Nanobody mutants against UPF0250 protein XCC3453

The target is UPF0250 protein XCC3453 from Xanthomonas campestris pv. campestris.

Target sequence: MEISSDNPDHGFQFPGTFELSAMGTAERGLETELPRLLAATGVELLEESISWKHSSSGKYVSVRIGFRADTREQFDSAHQALREHPEVKWTL

Starting nanobody binder, numbered sequentially: EVQLVESGGGLVQPGRSLTLSCAASGFTVSLNMMGWYRQAPGKQRELVAAIIGDLTRYADSVKGRFTISRDNAKNSIYLQMNSLRPEDTALYYCAKVRNNGKNARDESAATYWGQGTQVTVSS

Predicted structure:
């Protein structure tokens, strides 16, 4: 098996502290629901890092959540939980 | 037909500025997440900046130096690059990001790509 130093998510090392942003429809409760969904995957949330911002039109919200993950699998599970929310359109 | 056409790249000295432009056709830029990505030789494409509405996000390596913006009348996005460093040398791509929740940092999240514009920062 070849070992590659070039990870598509370049810079990710585990265990570590990470941040995910999810962007989607405003007025759907994403600000409160997404942190709860992330915590339910078992990652440790960094509560001070949770923030959100609405677009000026009011159509979109971006929710930013910091968390600790011990493995790539934990990170991927957290990301998938956000992605499965029907109002989440983009993640970062 | 969807097209994305980047322009504005060039050879500049460290510390200087460039503005990249991306003109889109075949879809409405303001209704989609758009991103600037870059690919240095031997590396994968990495997300530099993304915009949806007036919501923006930046890679840590460019925060405070680069600004993404959009002009709806011209159906275009821009990347203002200040305080350029040799590490910013790359082929810069404009892309439309899928609305399926895939992490925009992963280049497979993008649906359509431009041809790229080369930025070279040399001392």

All structures and effects described here are computed predictions, not measurements.

1. Q: Binder Ile52 touches target Tyr60 and Trp90, binder Asp54 hydrogen-bonds to target Ser56, and binder Val97 meets target Trp90. Would a mutant with p.Ile52Phe, p.Asp54Gln and p.Val97Phe be predicted to outbind the start?

A: No, it falls far short, so the start remains the working design. No reliable pose emerges. The phenylalanines may crowd target Trp90, but no mutation can be blamed individually.

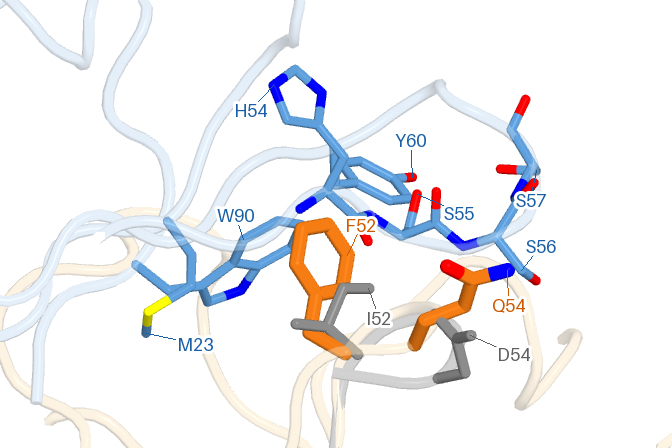
p.Asp54Gln and p.Ile52Phe overlaid on the earlier pose near target Ser56, Tyr60 and Trp90, with old side chains gray, new ones orange and target residues blue. Each close-up shows one of several predicted models, with close polar atoms joined by dashes; the text counts only contacts that most of the models share.

2. Q: Binder Gly53, in CDR2, has no lasting target contact. If p.Gly53Glu were made, would predicted binding suffer?

A: No, it improves, and the mutation is kept. Glu53 hydrogen-bonds to target Ser55 and Ser57 and rests against target Tyr60. Its carboxylate probably suits this loop's hydroxyl and backbone donors.

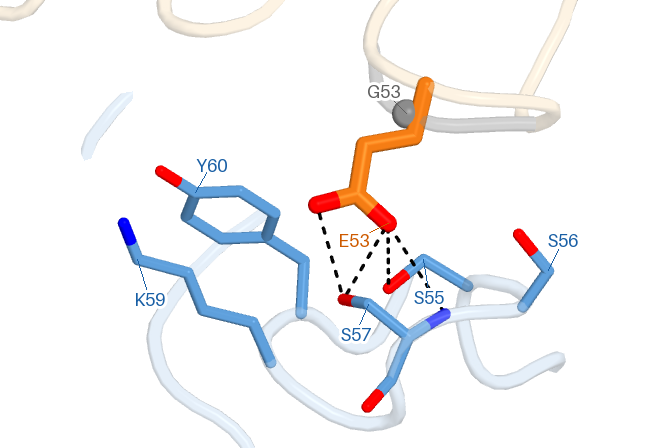
p.Gly53Glu beside target Ser55, Ser57 and Tyr60.

3. Q: Binder Asp54 lies against target Ser55 and Ser56, bonding to the latter's backbone. Is p.Asp54Thr expected to bind less well than the working design?

A: Yes, less well. Thr54 keeps that bond but leaves target Ser55, and binder Glu53 loses its bond to the target Ser57 backbone. Branched, neutral threonine may fit this loop less comfortably.

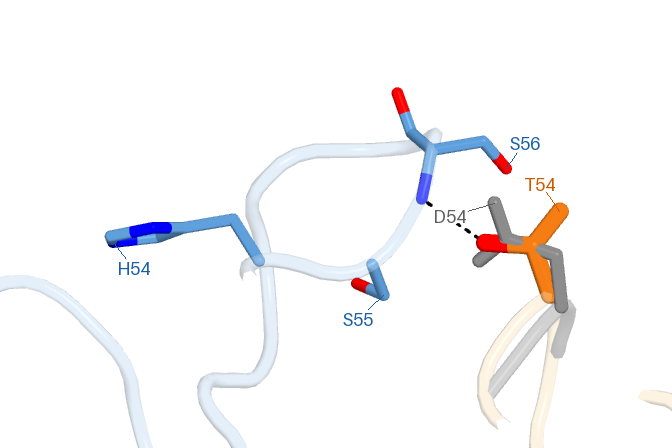
p.Asp54Thr beside target His54, Ser55 and Ser56.

4. Q: Binder Arg57 forms a salt bridge with target Glu19 and contacts target Ser21, Arg64 and Leu92; binder Arg105 also touches that leucine. True or false: p.Arg57Lys with p.Arg105Gly costs predicted binding.

A: True, much is lost. Lys57 retains target Ser21 and Leu92 without the salt bridge, and Gly105 only grazes the leucine. The pose shifts and binder Ala104 loses its backbone pairing with target Thr91, a plausible cause.

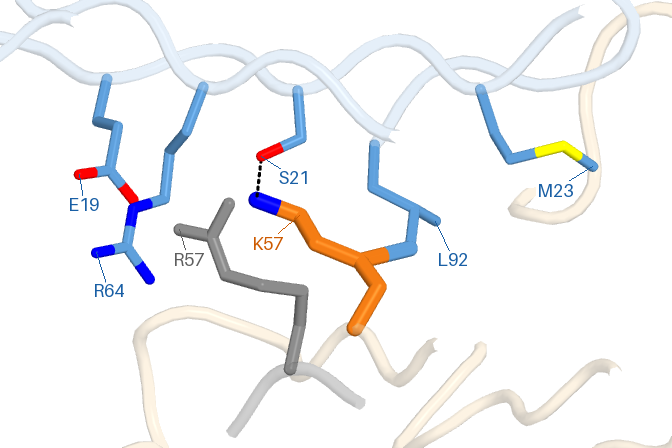
p.Arg57Lys among target Glu19, Ser21, Arg64 and Leu92.

5. Q: Binder Ala104 pairs with the target Thr91 backbone and, like binder Arg105, touches target Leu92. Assuming p.Ala104Leu with p.Arg105Gly were built, would it be expected to outbind the working design?

A: Most likely, by a wide margin; both mutations are kept. In a shifted pose, Leu104 preserves alanine's contacts and adds target Trp90, while Gly105 makes little contact. Hydrophobic burial probably helps, since Gly105 also appeared in the previous mutant, though glycine may help leucine settle.

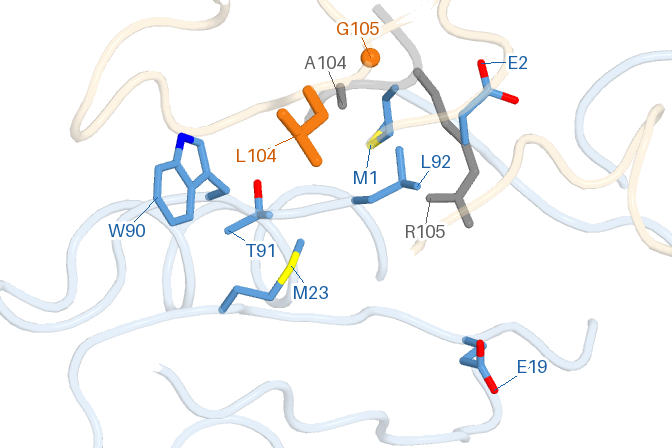
p.Ala104Leu and p.Arg105Gly near target Trp90, Thr91 and Leu92.

6. Q: Binder Asn99 and Asn100, in CDR3, brush the target strand around Lys89 and Trp90. Would predicted binding suffer with p.Asn99Phe and p.Asn100Phe?

A: Yes, severely. Phe99 leans on target Lys89, which Phe100 scarcely reaches. The rings may find too little surface to bury against, but the contacts do not explain so large a loss.

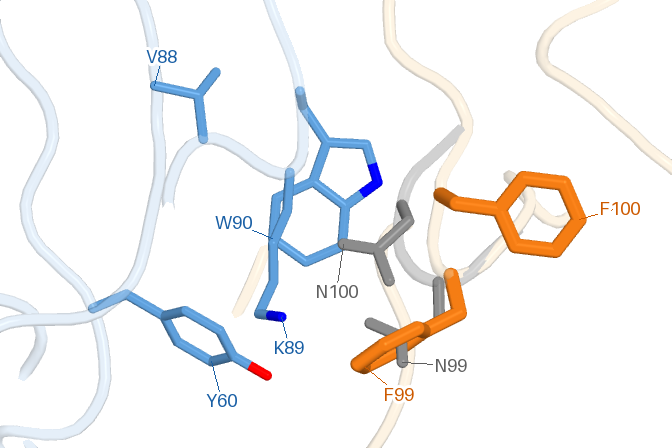
p.Asn99Phe and p.Asn100Phe near target Val88, Lys89 and Trp90.

7. Q: Binder Asn99 only skims target Lys89 and Trp90. Is p.Asn99Pro predicted to bind less well than the working design?

A: No, about as well, and it is not adopted here. Proline makes the same faint contacts, suggesting that the loop tolerates its constrained backbone.

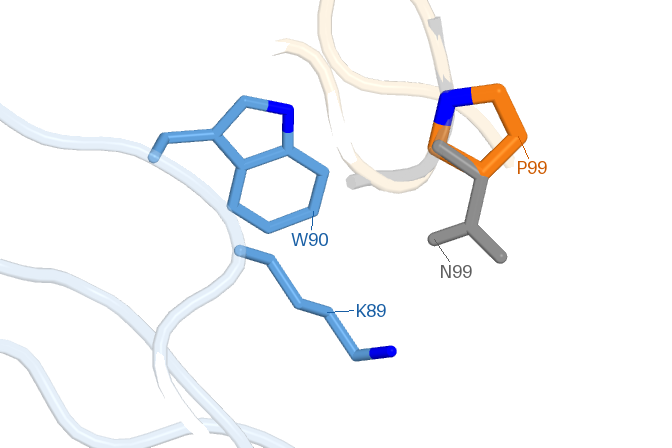
p.Asn99Pro beside target Lys89 and Trp90.

8. Q: Binder Asn103 lightly touches target His79, Arg83 and Thr91. True or false: p.Asn103Gln costs modelled binding.

A: False; binding is retained, and the working design stands. The longer glutamine rests on target His79 and hydrogen-bonds to target Arg83. The cost of immobilizing a flexible side chain may offset these contacts.

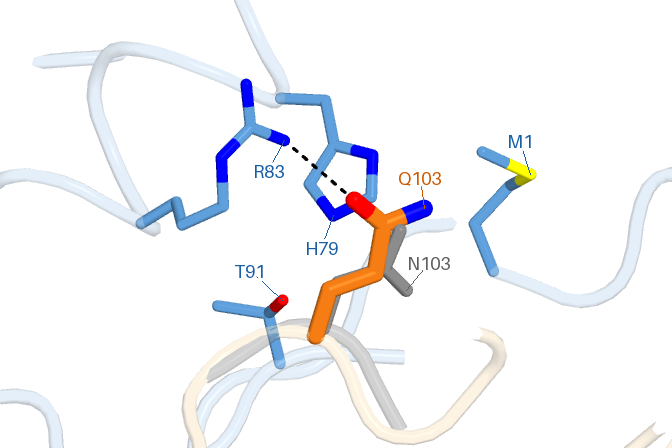
p.Asn103Gln near target His79, Arg83 and Thr91.

9. Q: Binder Glu53 bonds to target Ser55, Ser56 and Ser57, while binder Leu55 contacts target Lys53, Ser55, Tyr60 and Ser62. Would p.Glu53Gln with p.Leu55Tyr beat the working design in predicted binding?

A: No, it falls far short, and its placement on the target is uncertain. Removing the charge may weaken the serine bonds, or tyrosine may be too bulky; this mutant cannot separate those explanations.

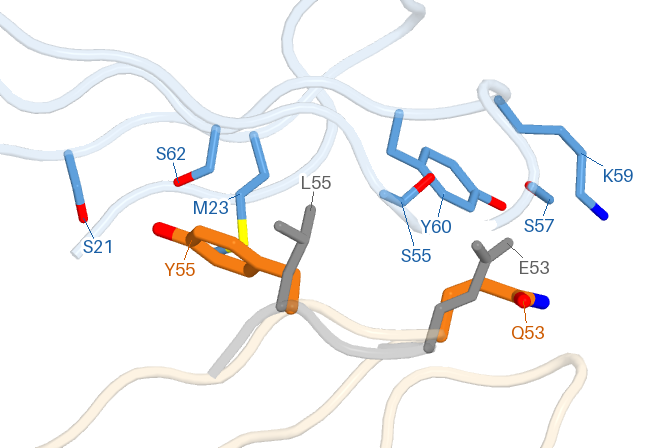
p.Leu55Tyr and p.Glu53Gln overlaid on the earlier pose near target Met23, Ser55, Ser57 and Tyr60.

10. Q: Binder Met33, in CDR1, spans target Met23 and Trp90, and binder Glu53 holds the target's serine loop. If p.Met33Leu and p.Glu53Ser were made, would computed binding suffer?

A: Yes, greatly. Leu33 keeps target Trp90 but misses target Met23, and Ser53 hardly meets the serines. Both replacements are probably too short, though their shares of the loss are unknown.

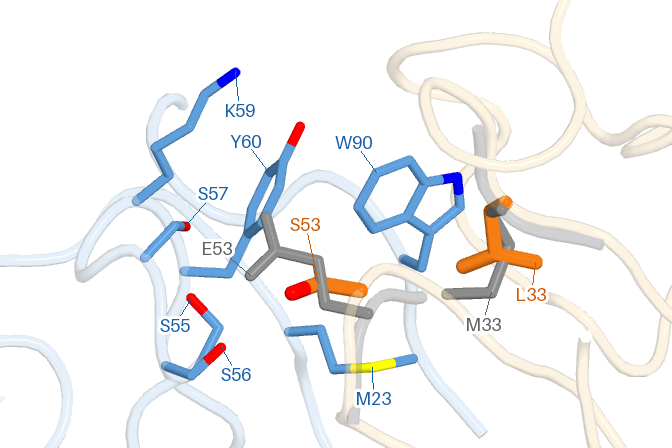
p.Glu53Ser and p.Met33Leu with target Met23, Ser55, Ser57 and Trp90.

11. Q: Binder Asn100 grazes target Val88, Lys89 and Trp90. Is p.Asn100Leu expected to bind less well than the working design?

A: Yes, less well. Leu100 only brushes target Lys89, and neighboring binder Gly101 loses its backbone pairing with that lysine. Asparagine, common in turns, may support the loop shape this pairing needs.

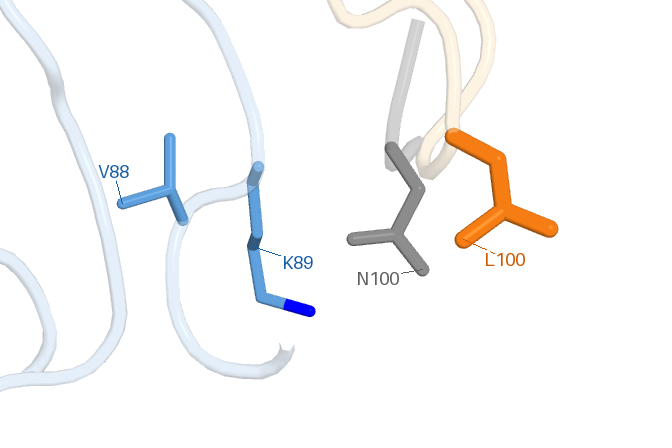
p.Asn100Leu beside target Val88 and Lys89.

12. Q: Binder Leu31 has no steady contact, and binder Asn99 skims target Lys89 and Trp90. Binder Arg57 bonds to target Ser21 and Ser62, close to target Arg64. True or false: combining p.Leu31Asp, p.Arg57Met and p.Asn99Pro costs predicted binding.

A: False; it gains, and all three mutations are kept. Met57 nestles against target Ser21, Ala22, Met23, Thr91 and Leu92, while Asp31 and Pro99 add no contacts. Nonpolar packing and relief of repulsion from target Arg64 are likely reasons, although Met57 is never tested alone.

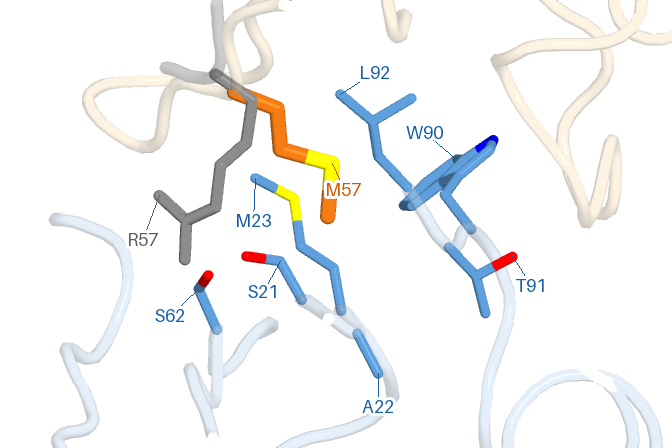
p.Arg57Met among target Ser21, Ala22, Met23, Thr91 and Leu92.

13. Q: Binder Met33 touches target Met23 and Trp90, binder Glu53 grips the target serines, and binder Lys102 bonds to the backbone of target Arg83, His85 and Val88. Assuming p.Met33Leu, p.Glu53Ala and p.Lys102Tyr were combined, would predicted binding beat the working design's?

A: No, it falls far short. Leu33 loses target Met23, Ala53 loses the serine bonds, and Tyr102 keeps only backbone pairing with target Lys89 and Thr91. Tyrosine probably cannot replace lysine's ammonium group among backbone carbonyls, but any of these losses could contribute.

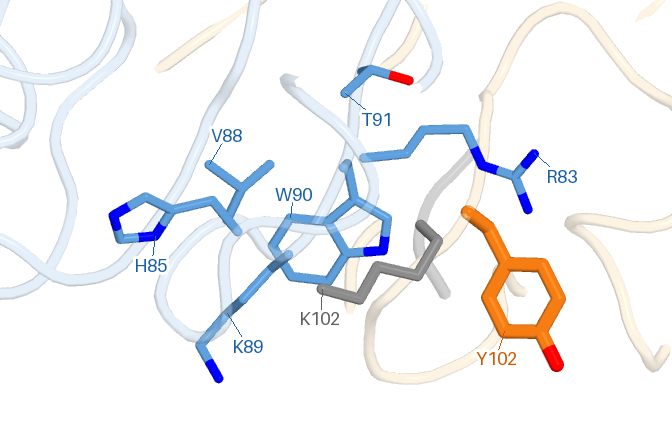
p.Lys102Tyr near target Arg83, His85, Val88 and Lys89.

14. Q: Binder Arg98 bonds through its backbone to target Trp90, and binder Leu104 rests on target Trp90 and Thr91. Would modelled binding suffer with p.Arg98Gly and p.Leu104Val?

A: No, it holds steady, and neither is adopted. Gly98 keeps the backbone bond, while Val104 touches target Trp90 and Leu92 and pairs with target Thr91. The arginine side chain seems dispensable, and valine apparently offers enough nonpolar surface.

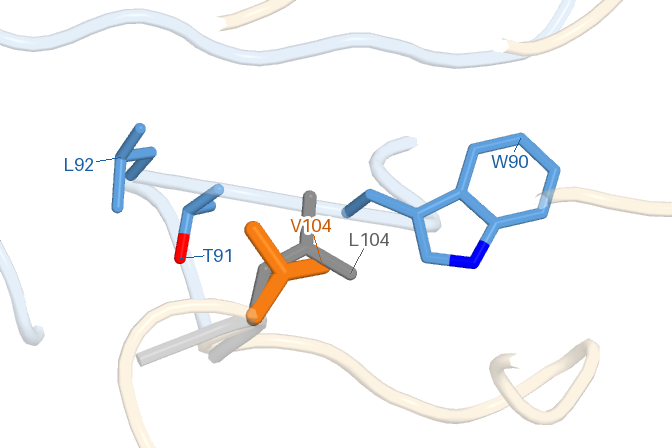
p.Leu104Val beside target Trp90, Thr91 and Leu92.

15. Q: Binder Glu53 bonds to the target serines, binder Arg98 bonds to target Trp90, and binder Pro99 brushes target Lys89 and Trp90. Is a mutant with p.Glu53Thr, p.Arg98Tyr and p.Pro99Gln predicted to bind less well?

A: Yes, less well. Thr53 touches target Tyr60, Gln99 hydrogen-bonds to it, and Tyr98 preserves the backbone bond. These contacts probably fail to repay the lost serine bonds and the lost salt bridge between binder Asp54 and target Lys53.

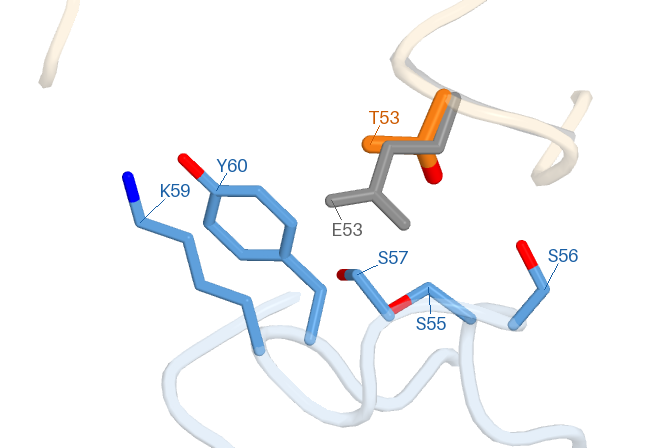
p.Glu53Thr near target Ser55, Ser56, Ser57 and Tyr60.

16. Q: Binder Ile52 meets target Tyr60 and Trp90, binder Glu53 holds the target serines, and binder Pro99 grazes target Lys89 and Trp90. True or false: p.Ile52Phe, p.Glu53Asp and p.Pro99Ser together cost predicted binding.

A: True, some is lost. Phe52 adds target Met23, and Ser99 stays peripheral. Asp53 bonds to target Ser55 and Ser57 but misses target Ser56 and the loop backbone. Its shorter reach may be responsible, though phenylalanine's bulk could also matter.

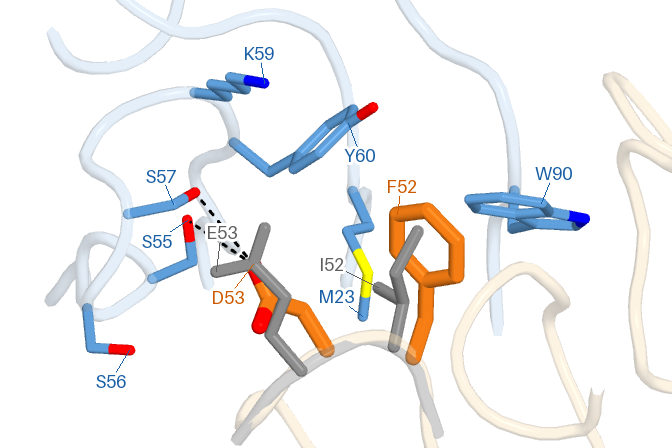
p.Glu53Asp and p.Ile52Phe with target Met23, Ser55, Ser57, Tyr60 and Trp90.

17. Q: Binder Asn103 sits loosely against target His79, Arg83 and Thr91. Assuming p.Asn103Ser were built, would it be expected to outbind the working design?

A: Probably not; they come out even, and asparagine stays. Serine makes the same light contacts, suggesting that this side chain contributes little.

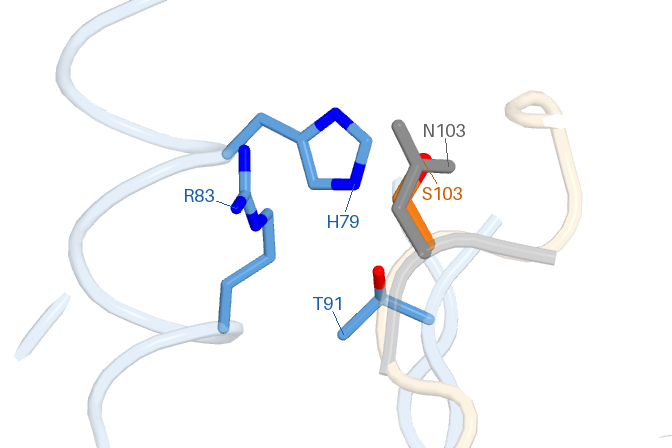
p.Asn103Ser near target His79, Arg83 and Thr91.

The best design overall is mutant 12, carrying p.Leu31Asp, p.Gly53Glu, p.Arg57Met, p.Asn99Pro, p.Ala104Leu and p.Arg105Gly. It is predicted to bind far better than the start, with a confidently modelled interface.

Final sequence: EVQLVESGGGLVQPGRSLTLSCAASGFTVSDNMMGWYRQAPGKQRELVAAIIEDLTMYADSVKGRFTISRDNAKNSIYLQMNSLRPEDTALYYCAKVRPNGKNLGDESAATYWGQGTQVTVSS

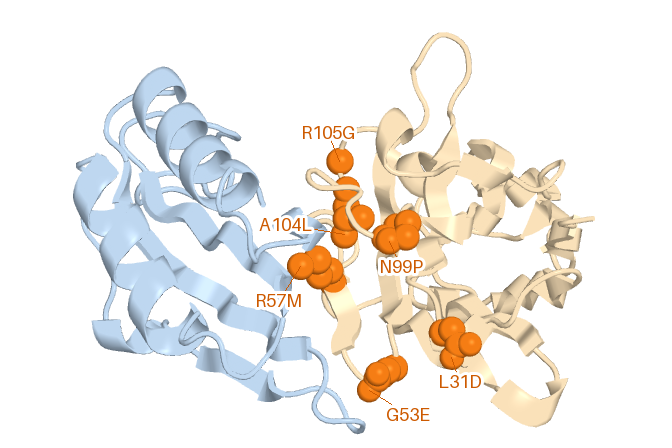
The final complex, with the target pale blue, the binder pale orange and side chains that differ from the start as orange spheres.

Against this target, the predictions favor acidic binder residues facing the Ser55–Ser57 loop: glutamate at 53 for its reach, and aspartate at 54, which also pairs with target Lys53. They favor nonpolar, nonaromatic side chains over target Met23, Tyr60, Trp90 and Leu92, supplied by binder Met33, Leu47, Ile52, Leu55, Met57 and leucine or valine at 104. In CDR3, they favor backbone pairing with target Lys89 and Thr91, with binder Asn100 apparently supporting the loop and binder Lys102 reaching the target's backbone carbonyls. Binder positions 98, 99 and 103 tolerate some change.

The predictions argue against threonine at binder position 54 and large hydrophobic residues at 100. On the less certain evidence of combined mutations, they also disfavor shortening or neutralizing binder Glu53, leucine at 33, a positive charge at 57, and aromatic rings at 52, 55 or 102.